# Designing a minibinder against a PEP-utilising enzyme mobile domain

The target was a PEP-utilising enzyme mobile domain-containing protein from the Patescibacteria group.

Target sequence: MISGNQAKKLATAELKLTSAKLGNEYADLSQVTGSTASLGRAKGRVKVIYGPAGFKKMRKGDILVTGMTRPEMLPAIKLAAAIVTDEGGITSHAAIISRELGIPCIISTKIATKVLKDGDLVEVDANKGIVKKISK

Starting binder: SFRRAVERLFRDALRRVRAEGPTTREAVNEEFAGSFEDVKREFMEIARRYRVDPEEARDLFLILFFRYPEDYWEEVKRRLRQ

Predicted complex (target, then binder):
């Protein structure tokens, strides 16, 4: 038999778990996983790019993180040490262009643009489909 | 001319997908993407015949291959708005 006080404790705990799940789901993640599109490993600073205005912040050796790549991104893509996308399949622009250019690439992560921030130092292991944040 | 040869190449490649394949934008784009290596081979041969620098040709191909299906759907959408 559950008392009214015990029922209130259970309801409160469930609401806190639900709220934490919805509000801070990405804050504590130290890695992102996805599907390998092009093999290889790279380490570099993340640049999250949403559109043409973001191309200026790319420097050679940066990790390009975006929702999906588009043809006009080719100059930024050529600077990237690795590419990580939220969306895409094996015939996507990112998958094809990364293989053509020999750039390590992980696609279909769903959450990379939400977990990774500009300036994060990461290791992209496209051989395993994993992007890891590097402390320090 | 080089431009005319390239336009015919991409037009013909996209028409093959449209004539025998899927009816949605996503499905057309996926089927067209599957032709990448064949279209690349033909494009690079055209570029060689017109003496276009191979690296410039590759970069141009990578832009055009993914722009032609997008331009097709943008043209359809524009006509539907009229």
């Amino acid at each position: 038999m559950i008392s009214g006080n015990q029922a209130k404790k259970l309801a409160t705990a469930e609401l806190k778990l639900t709220s934490a799940k919805l509000g801070n789901e990405y804050a504590d993640l130290s890695q992102v996983t996805g599907s390998t599109a092009s093999l290889g490993r790279a380490k570099g600073r993340v640049k999250v790019i949403y559109g043409p205005a973001g191309f200026k912040k790319m420097r050679k050796g940066d990790i390009l993180v975006t929702g999906m790549t588009r043809p006009e991104m080719l100059p930024a893509i050529k600077l990237a040490a690795a590419i990580v996308t939220d969306e895409g399949g094996i015939t996507s622009h990112a998958a094809i262009i990364s293989r053509e250019l020999g750039i390590p690439c992980i696609i279909s992560t769903k959450i990379a643009t939400k977990v990774l921030k500009d300036g994060d130092l990461v290791e992209v292991d496209a051989n395993k489909g994993i992007v890891k944040k590097i402390s320090k | 001319s080089f431009r005319r040869a390239v336009e015919r190449l991409f037009r013909d490649a996209l028409r093959r997908v449209r004539a025998e394949g899927p009816t949605t934008r996503e499905a057309v784009n996926e089927e067209f993407a599957g032709s990448f290596e064949d279209v690349k081979r033909e494009f690079m041969e055209i570029a060689r015949r017109y003496r276009v620098d191979p690296e410039e040709a590759r970069d141009l191909f990578l832009i055009l291959f993914f722009r032609y299906p997008e331009d097709y759907w943008e043209e359809v959408k524009r006509r539907l708005r009229q």

All structures and binding effects described here were computed, not measured.

## Binder helix 3 and its surroundings

The first mutant, D59N/F66Y, ranked worse than the starting design, which remained the incumbent. Binder D59 had lain against target L74 and formed a salt bridge with K78, while binder F66 rested on target P71, H93 and I96. The mutant could not be placed reliably. Losing the charge or adding a hydroxyl to a largely nonpolar contact could each have been responsible.

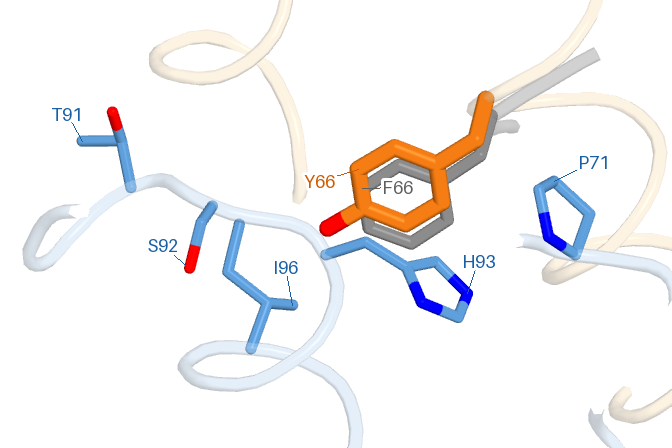
F66Y beside target P71, T91, S92, H93 and I96, with the old side chain gray, the new one orange and target residues blue. In every panel, a dashed line is a polar contact in that particular model; the text goes by what most predictions agree on, which may be fewer bonds.

E20K/V39A was predicted to be helpful and became the incumbent. Neither position, in binder helices 1 and 2 respectively, touched the target consistently before or after. Elsewhere, binder D59 gained packing against target K78, while binder L62 and R67 lost theirs against target L74 and P71. These shifts did not clearly explain the gain.

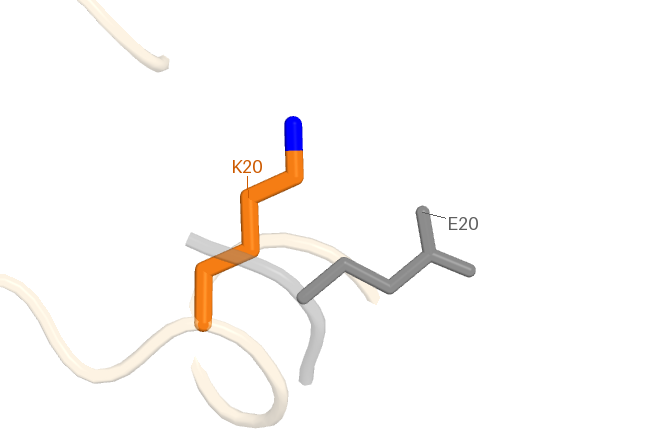
E20K, with the old binder laid onto the new pose and no target residue near enough to draw.

With E70D/D71N, computed binding was essentially unchanged, and the incumbent stayed. Neither original binder residue had a persistent contact in that model. The new D70 only grazed target R70, and N71 made no lasting contact, so little seemed to be at stake.

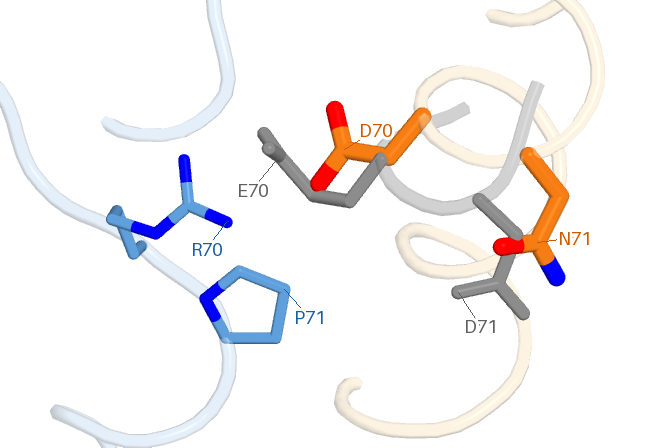
E70D and D71N near target R70 and P71.

## Contacts with target T91, K78 and P71

A33S/D59S was predicted to bind much more weakly. Binder A33, in helix 2, had sat against target T91, and D59 had paired with target K78. No dependable binding mode emerged for the mutant. Serine can neither match aspartate's charge nor offer alanine's nonpolar, helix-favoring character, so either mutation might have hurt.

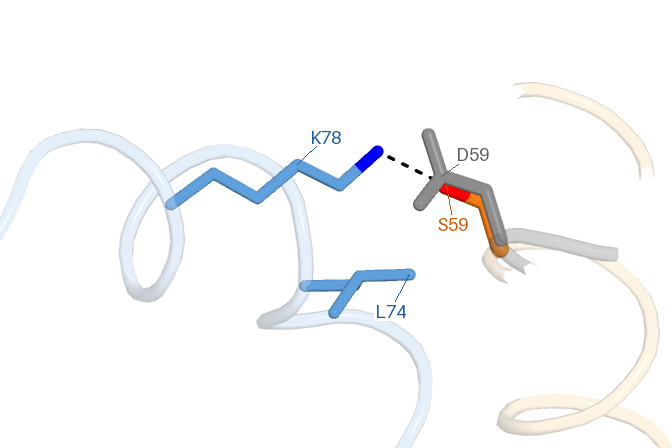
D59S beside target L74 and K78.

Y68H/E70D ranked below the incumbent and left the binder's position uncertain. Neither helix 3 residue had held a stable target contact, so the interface offered no direct explanation. Since E70D had been tolerated alongside D71N, suspicion fell on Y68H, perhaps through an effect on the binder's own packing.

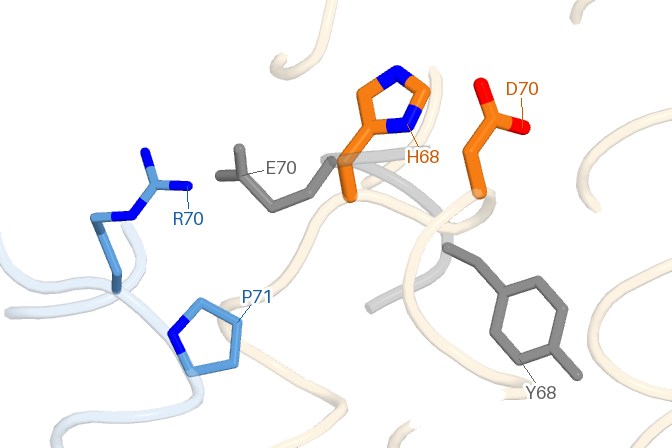
E70D and Y68H near target R70 and P71, with the mutant laid onto the earlier design's pose.

Computed binding fell sharply with K40R/F66H. Binder K40, in helix 2, had packed against target E100 and formed a salt bridge with it, and F66 had covered target P71, H93 and I96. The mutant's docking was unreliable. Arginine keeps the charge whereas histidine is smaller and more polar than phenylalanine, making F66H the likelier cause, though this was not isolated.

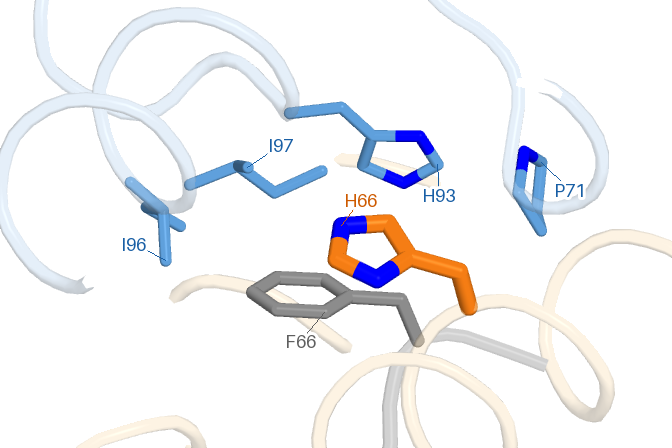
F66H among target P71, H93, I96 and I97.

## Side chains facing target I96, I97 and E100

E30F/A33I/L62I was predicted to be very harmful. Binder E30 had only brushed target T91, A33 had sat against it, and L62 had nestled among target I97, E100 and L101. The model could not settle on a placement. Larger residues may have crowded T91, or isoleucine's branching near the backbone may have spoiled the fit at position 62.

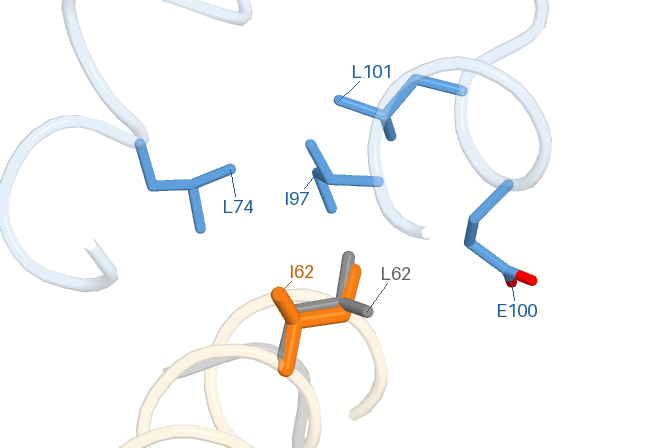
L62I among target L74, I97, E100 and L101.

F36W/D59R/F66A ranked far worse, with no trustworthy complex. Binder F36, in helix 2, had leaned on target I96 and E100, and tryptophan added bulk there. Arginine replaced the acidic partner of target K78 with a like charge, and alanine removed the ring covering target P71, H93 and I96. Any of these could have been costly.

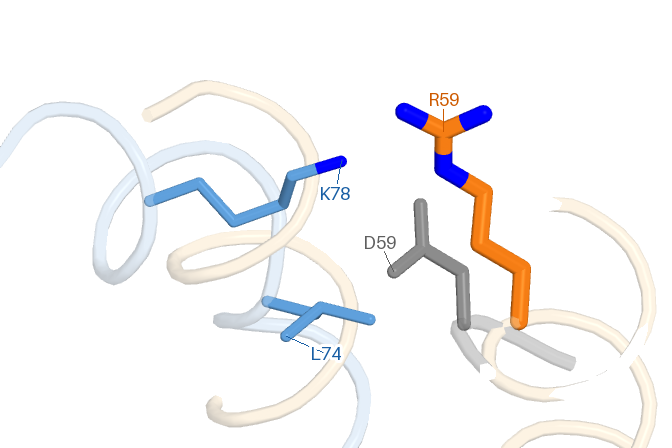
D59R beside target L74 and K78, with the mutant laid onto the earlier design's pose.

Predicted binding went down for F36Y/E70D/D71N, whose pose was also uncertain. The last two mutations had been harmless together on this same incumbent, which implicated F36Y. Phenylalanine had fitted against target I96 and E100, and the added hydroxyl may have lacked room or a hydrogen-bonding partner.

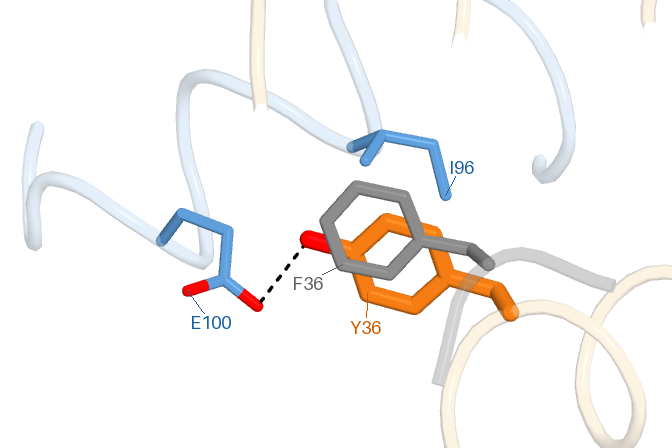
F36Y beside target I96 and E100.

## The interface margins and center

R11D/P69Q was predicted to bind much more tightly and took over as incumbent. Neither binder position engaged the target consistently in either design, so contacts did not account for the gain. Replacing a proline may have eased the backbone around helix 3, and the charge reversal in helix 1 may have altered the electrostatics, but their contributions were not separated.

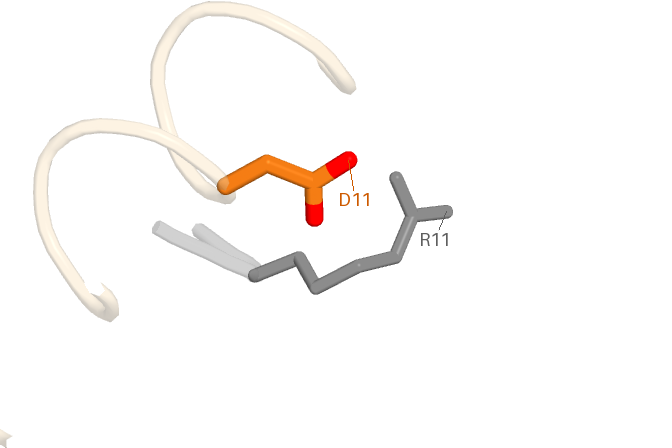
R11D, with no target residue close enough to be shown.

D59E/F66T sent computed binding steeply down, and no reliable arrangement was found. Glutamate kept the charge that had paired binder D59 with target K78 but lengthened its reach. Threonine was probably too small to replace the ring against target P71, H93 and I96. Retaining an acid at 59 was therefore not enough in this combination.

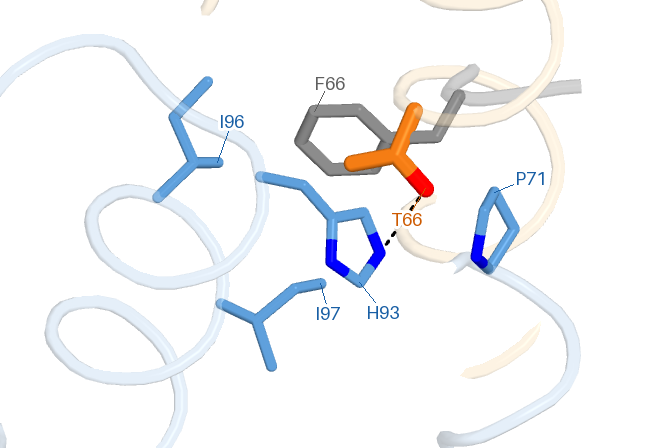
F66T among target P71, H93, I96 and I97.

N29A/Y50H/L60Q ranked better and was carried forward as the incumbent. Binder position 29, in helix 2, skimmed target T91 both before and after, while positions 50 and 60 had no enduring target contact. The one new contact brought binder E70 near the like-charged target E72, which hardly explained an improvement. Alanine may have steadied helix 2, but no single mutation could be credited.

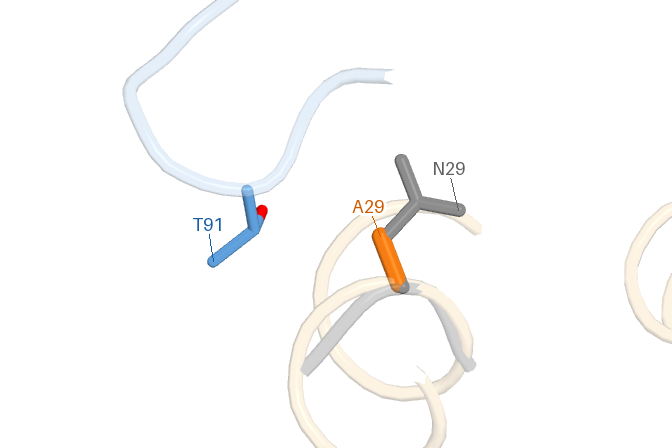
N29A beside target T91.

## Around target R70, P71 and L74

R67T/E70D was predicted to be harmless but brought no gain, so it was not kept. Binder position 67 touched target P71 only lightly with either side chain. In this incumbent, binder E70 formed a salt bridge with target R70, packed against P71 and lay near E72, whereas the shorter D70 merely grazed P71. The bridge thus looked dispensable, possibly because losing it also relieved repulsion from E72.

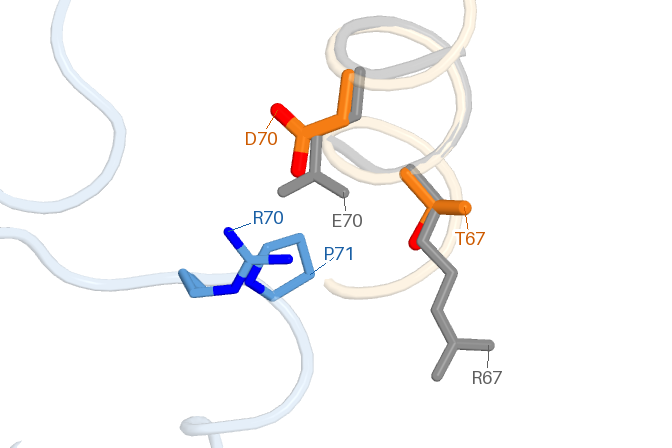
E70D and R67T near target R70 and P71.

For I63R/E70D, predicted binding dropped substantially. Binder D70 again gave up the bridge to target R70, a loss the previous mutant had tolerated, so I63R was the probable cause. Arginine still lay against target L74, as isoleucine had, but a flexible, charged side chain was presumably a poor partner for that leucine.

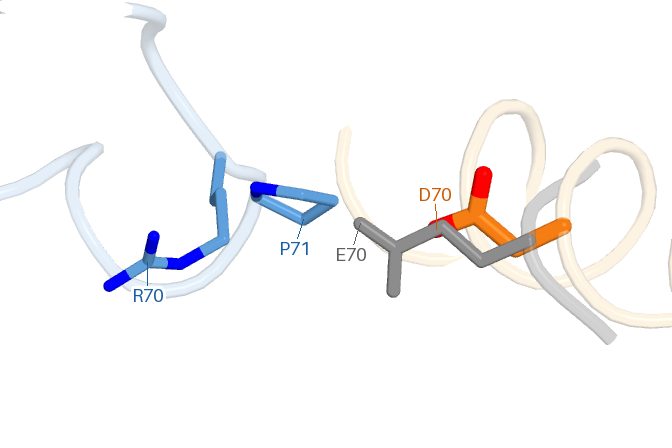
E70D beside target R70 and P71.

## Across the target's hydrophobic face

F36L/D59S/F66D ranked far below the incumbent and could not be docked with any certainty. Leucine replaced the binder's ring against target I96 and E100, serine removed the charge facing target K78, and aspartate put a charge where F66 had covered target P71, H93 and I96. Burying that charge would be expensive, though the effects could not be disentangled.

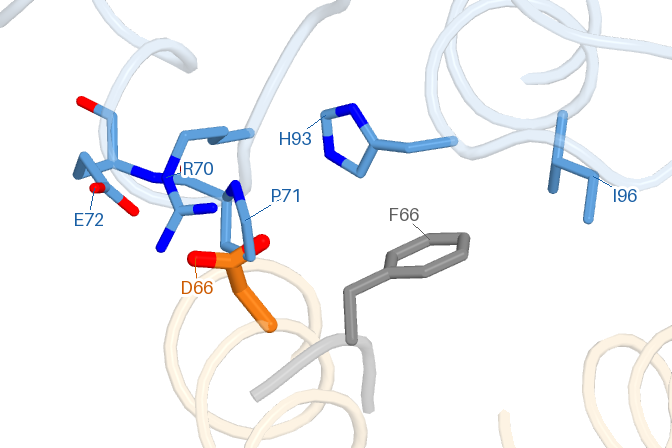
F66D near target R70, P71, E72, H93 and I96, with the mutant laid onto the earlier design's pose.

Much weaker binding was predicted for E30N/R58Q/L62I, again without a credible pose. Binder E30 had scarcely reached target T91. R58 had rested on target L101 near the like-charged K78, so glutamine might have eased repulsion at some cost in packing. L62 had contacted target L74, I97 and E100. Both mutants carrying L62I fared badly, suggesting that leucine's shape mattered, although other mutations accompanied it each time.

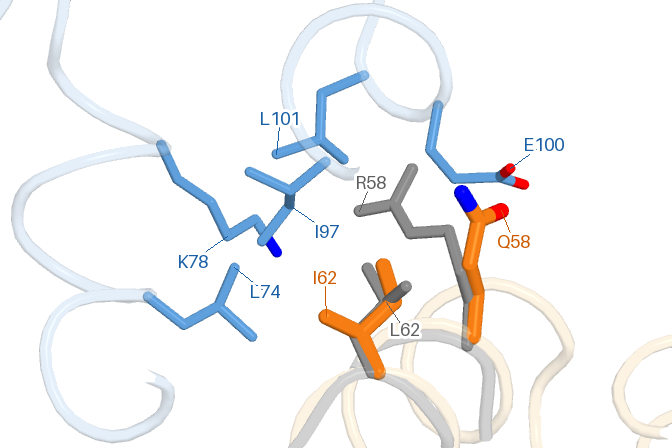
L62I and R58Q among target L74, K78, I97, E100 and L101.

E37T/F66M was predicted to be strongly harmful. Threonine removed binder E37's unfavorable proximity to target E100 and made no persistent contact itself. Methionine still met target P71 and H93 but exchanged I96 for I97. Elsewhere, binder L62 lost its contact with target I97, and the salt bridge between binder E55 and target K78 disappeared. A flexible chain probably could not seat the binder as the flat ring had, though E37T may have contributed.

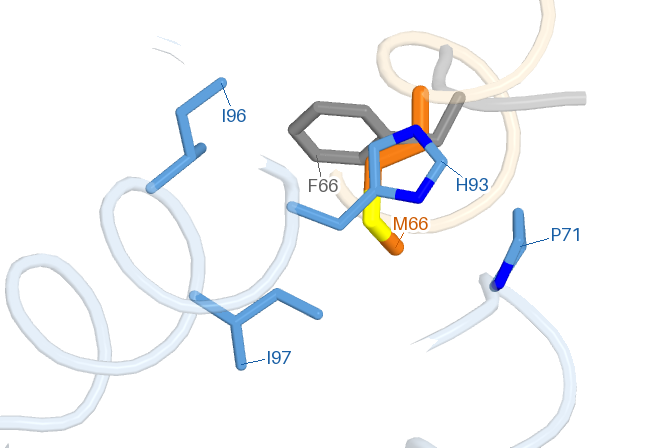
F66M among target P71, H93, I96 and I97.

A39V/E42Q/R67S ranked about level with the incumbent and was not adopted. Binder positions 39 and 42, in helix 2, had no sustained target contact, and serine at 67 brushed target P71 just as arginine had. Restoring V39 carried no evident net cost in this combination.

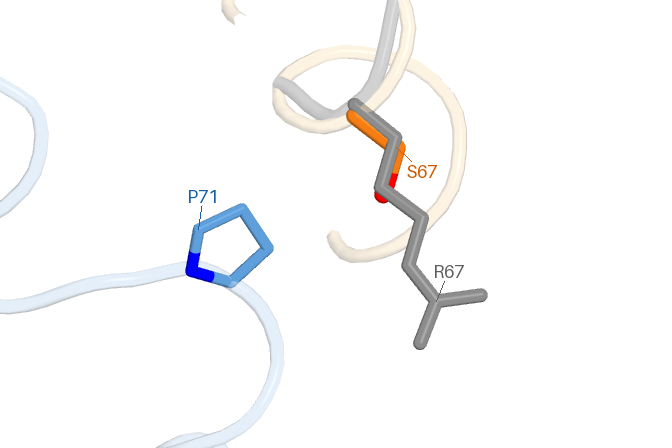
R67S beside target P71.

## The final complex

The best design was the incumbent established by N29A/Y50H/L60Q, which also carried E20K/V39A and R11D/P69Q. It ranked far better than the start, and its interface was predicted with confidence.

Final binder: SFRRAVERLFDDALRRVRAKGPTTREAVAEEFAGSFEDAKREFMEIARRHRVDPEEARDQFLILFFRYQEDYWEEVKRRLRQ

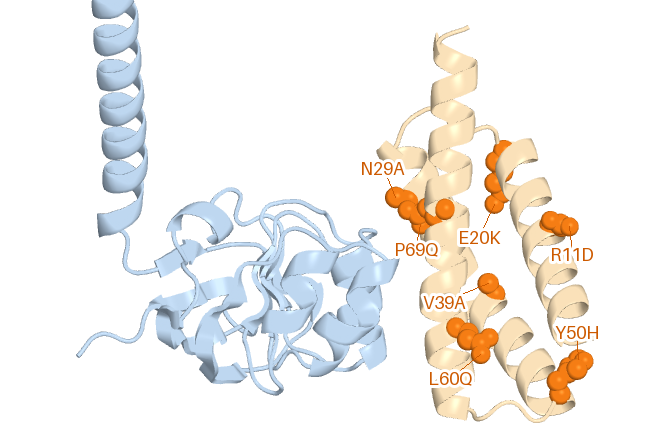
The whole final complex, with the target pale blue, the binder pale orange and side chains that differ from the start shown as orange spheres.

## What this target wants

The predictions favored a hydrophobic center on binder helices 2 and 3: phenylalanine at 66 against target P71, H93 and I96, phenylalanine at 36 against I96 and E100, leucine at 62 against L74, I97 and E100, and isoleucine at 63 against L74. Around it, they favored a small alanine at 33 facing target T91, acidic D59 and E55 paired with target K78, and basic K40 paired with target E100. Most of this evidence came from combined mutations, so individual requirements remain inferences.

The predictions argued against adding polarity or charge to that center, reshaping its side chains, or removing the acid at 59. Binder positions 67 and 70 appeared more forgiving. Every predicted gain came from positions with little or no target contact, so the computed results favor preserving the central contacts and exploring the binder around them.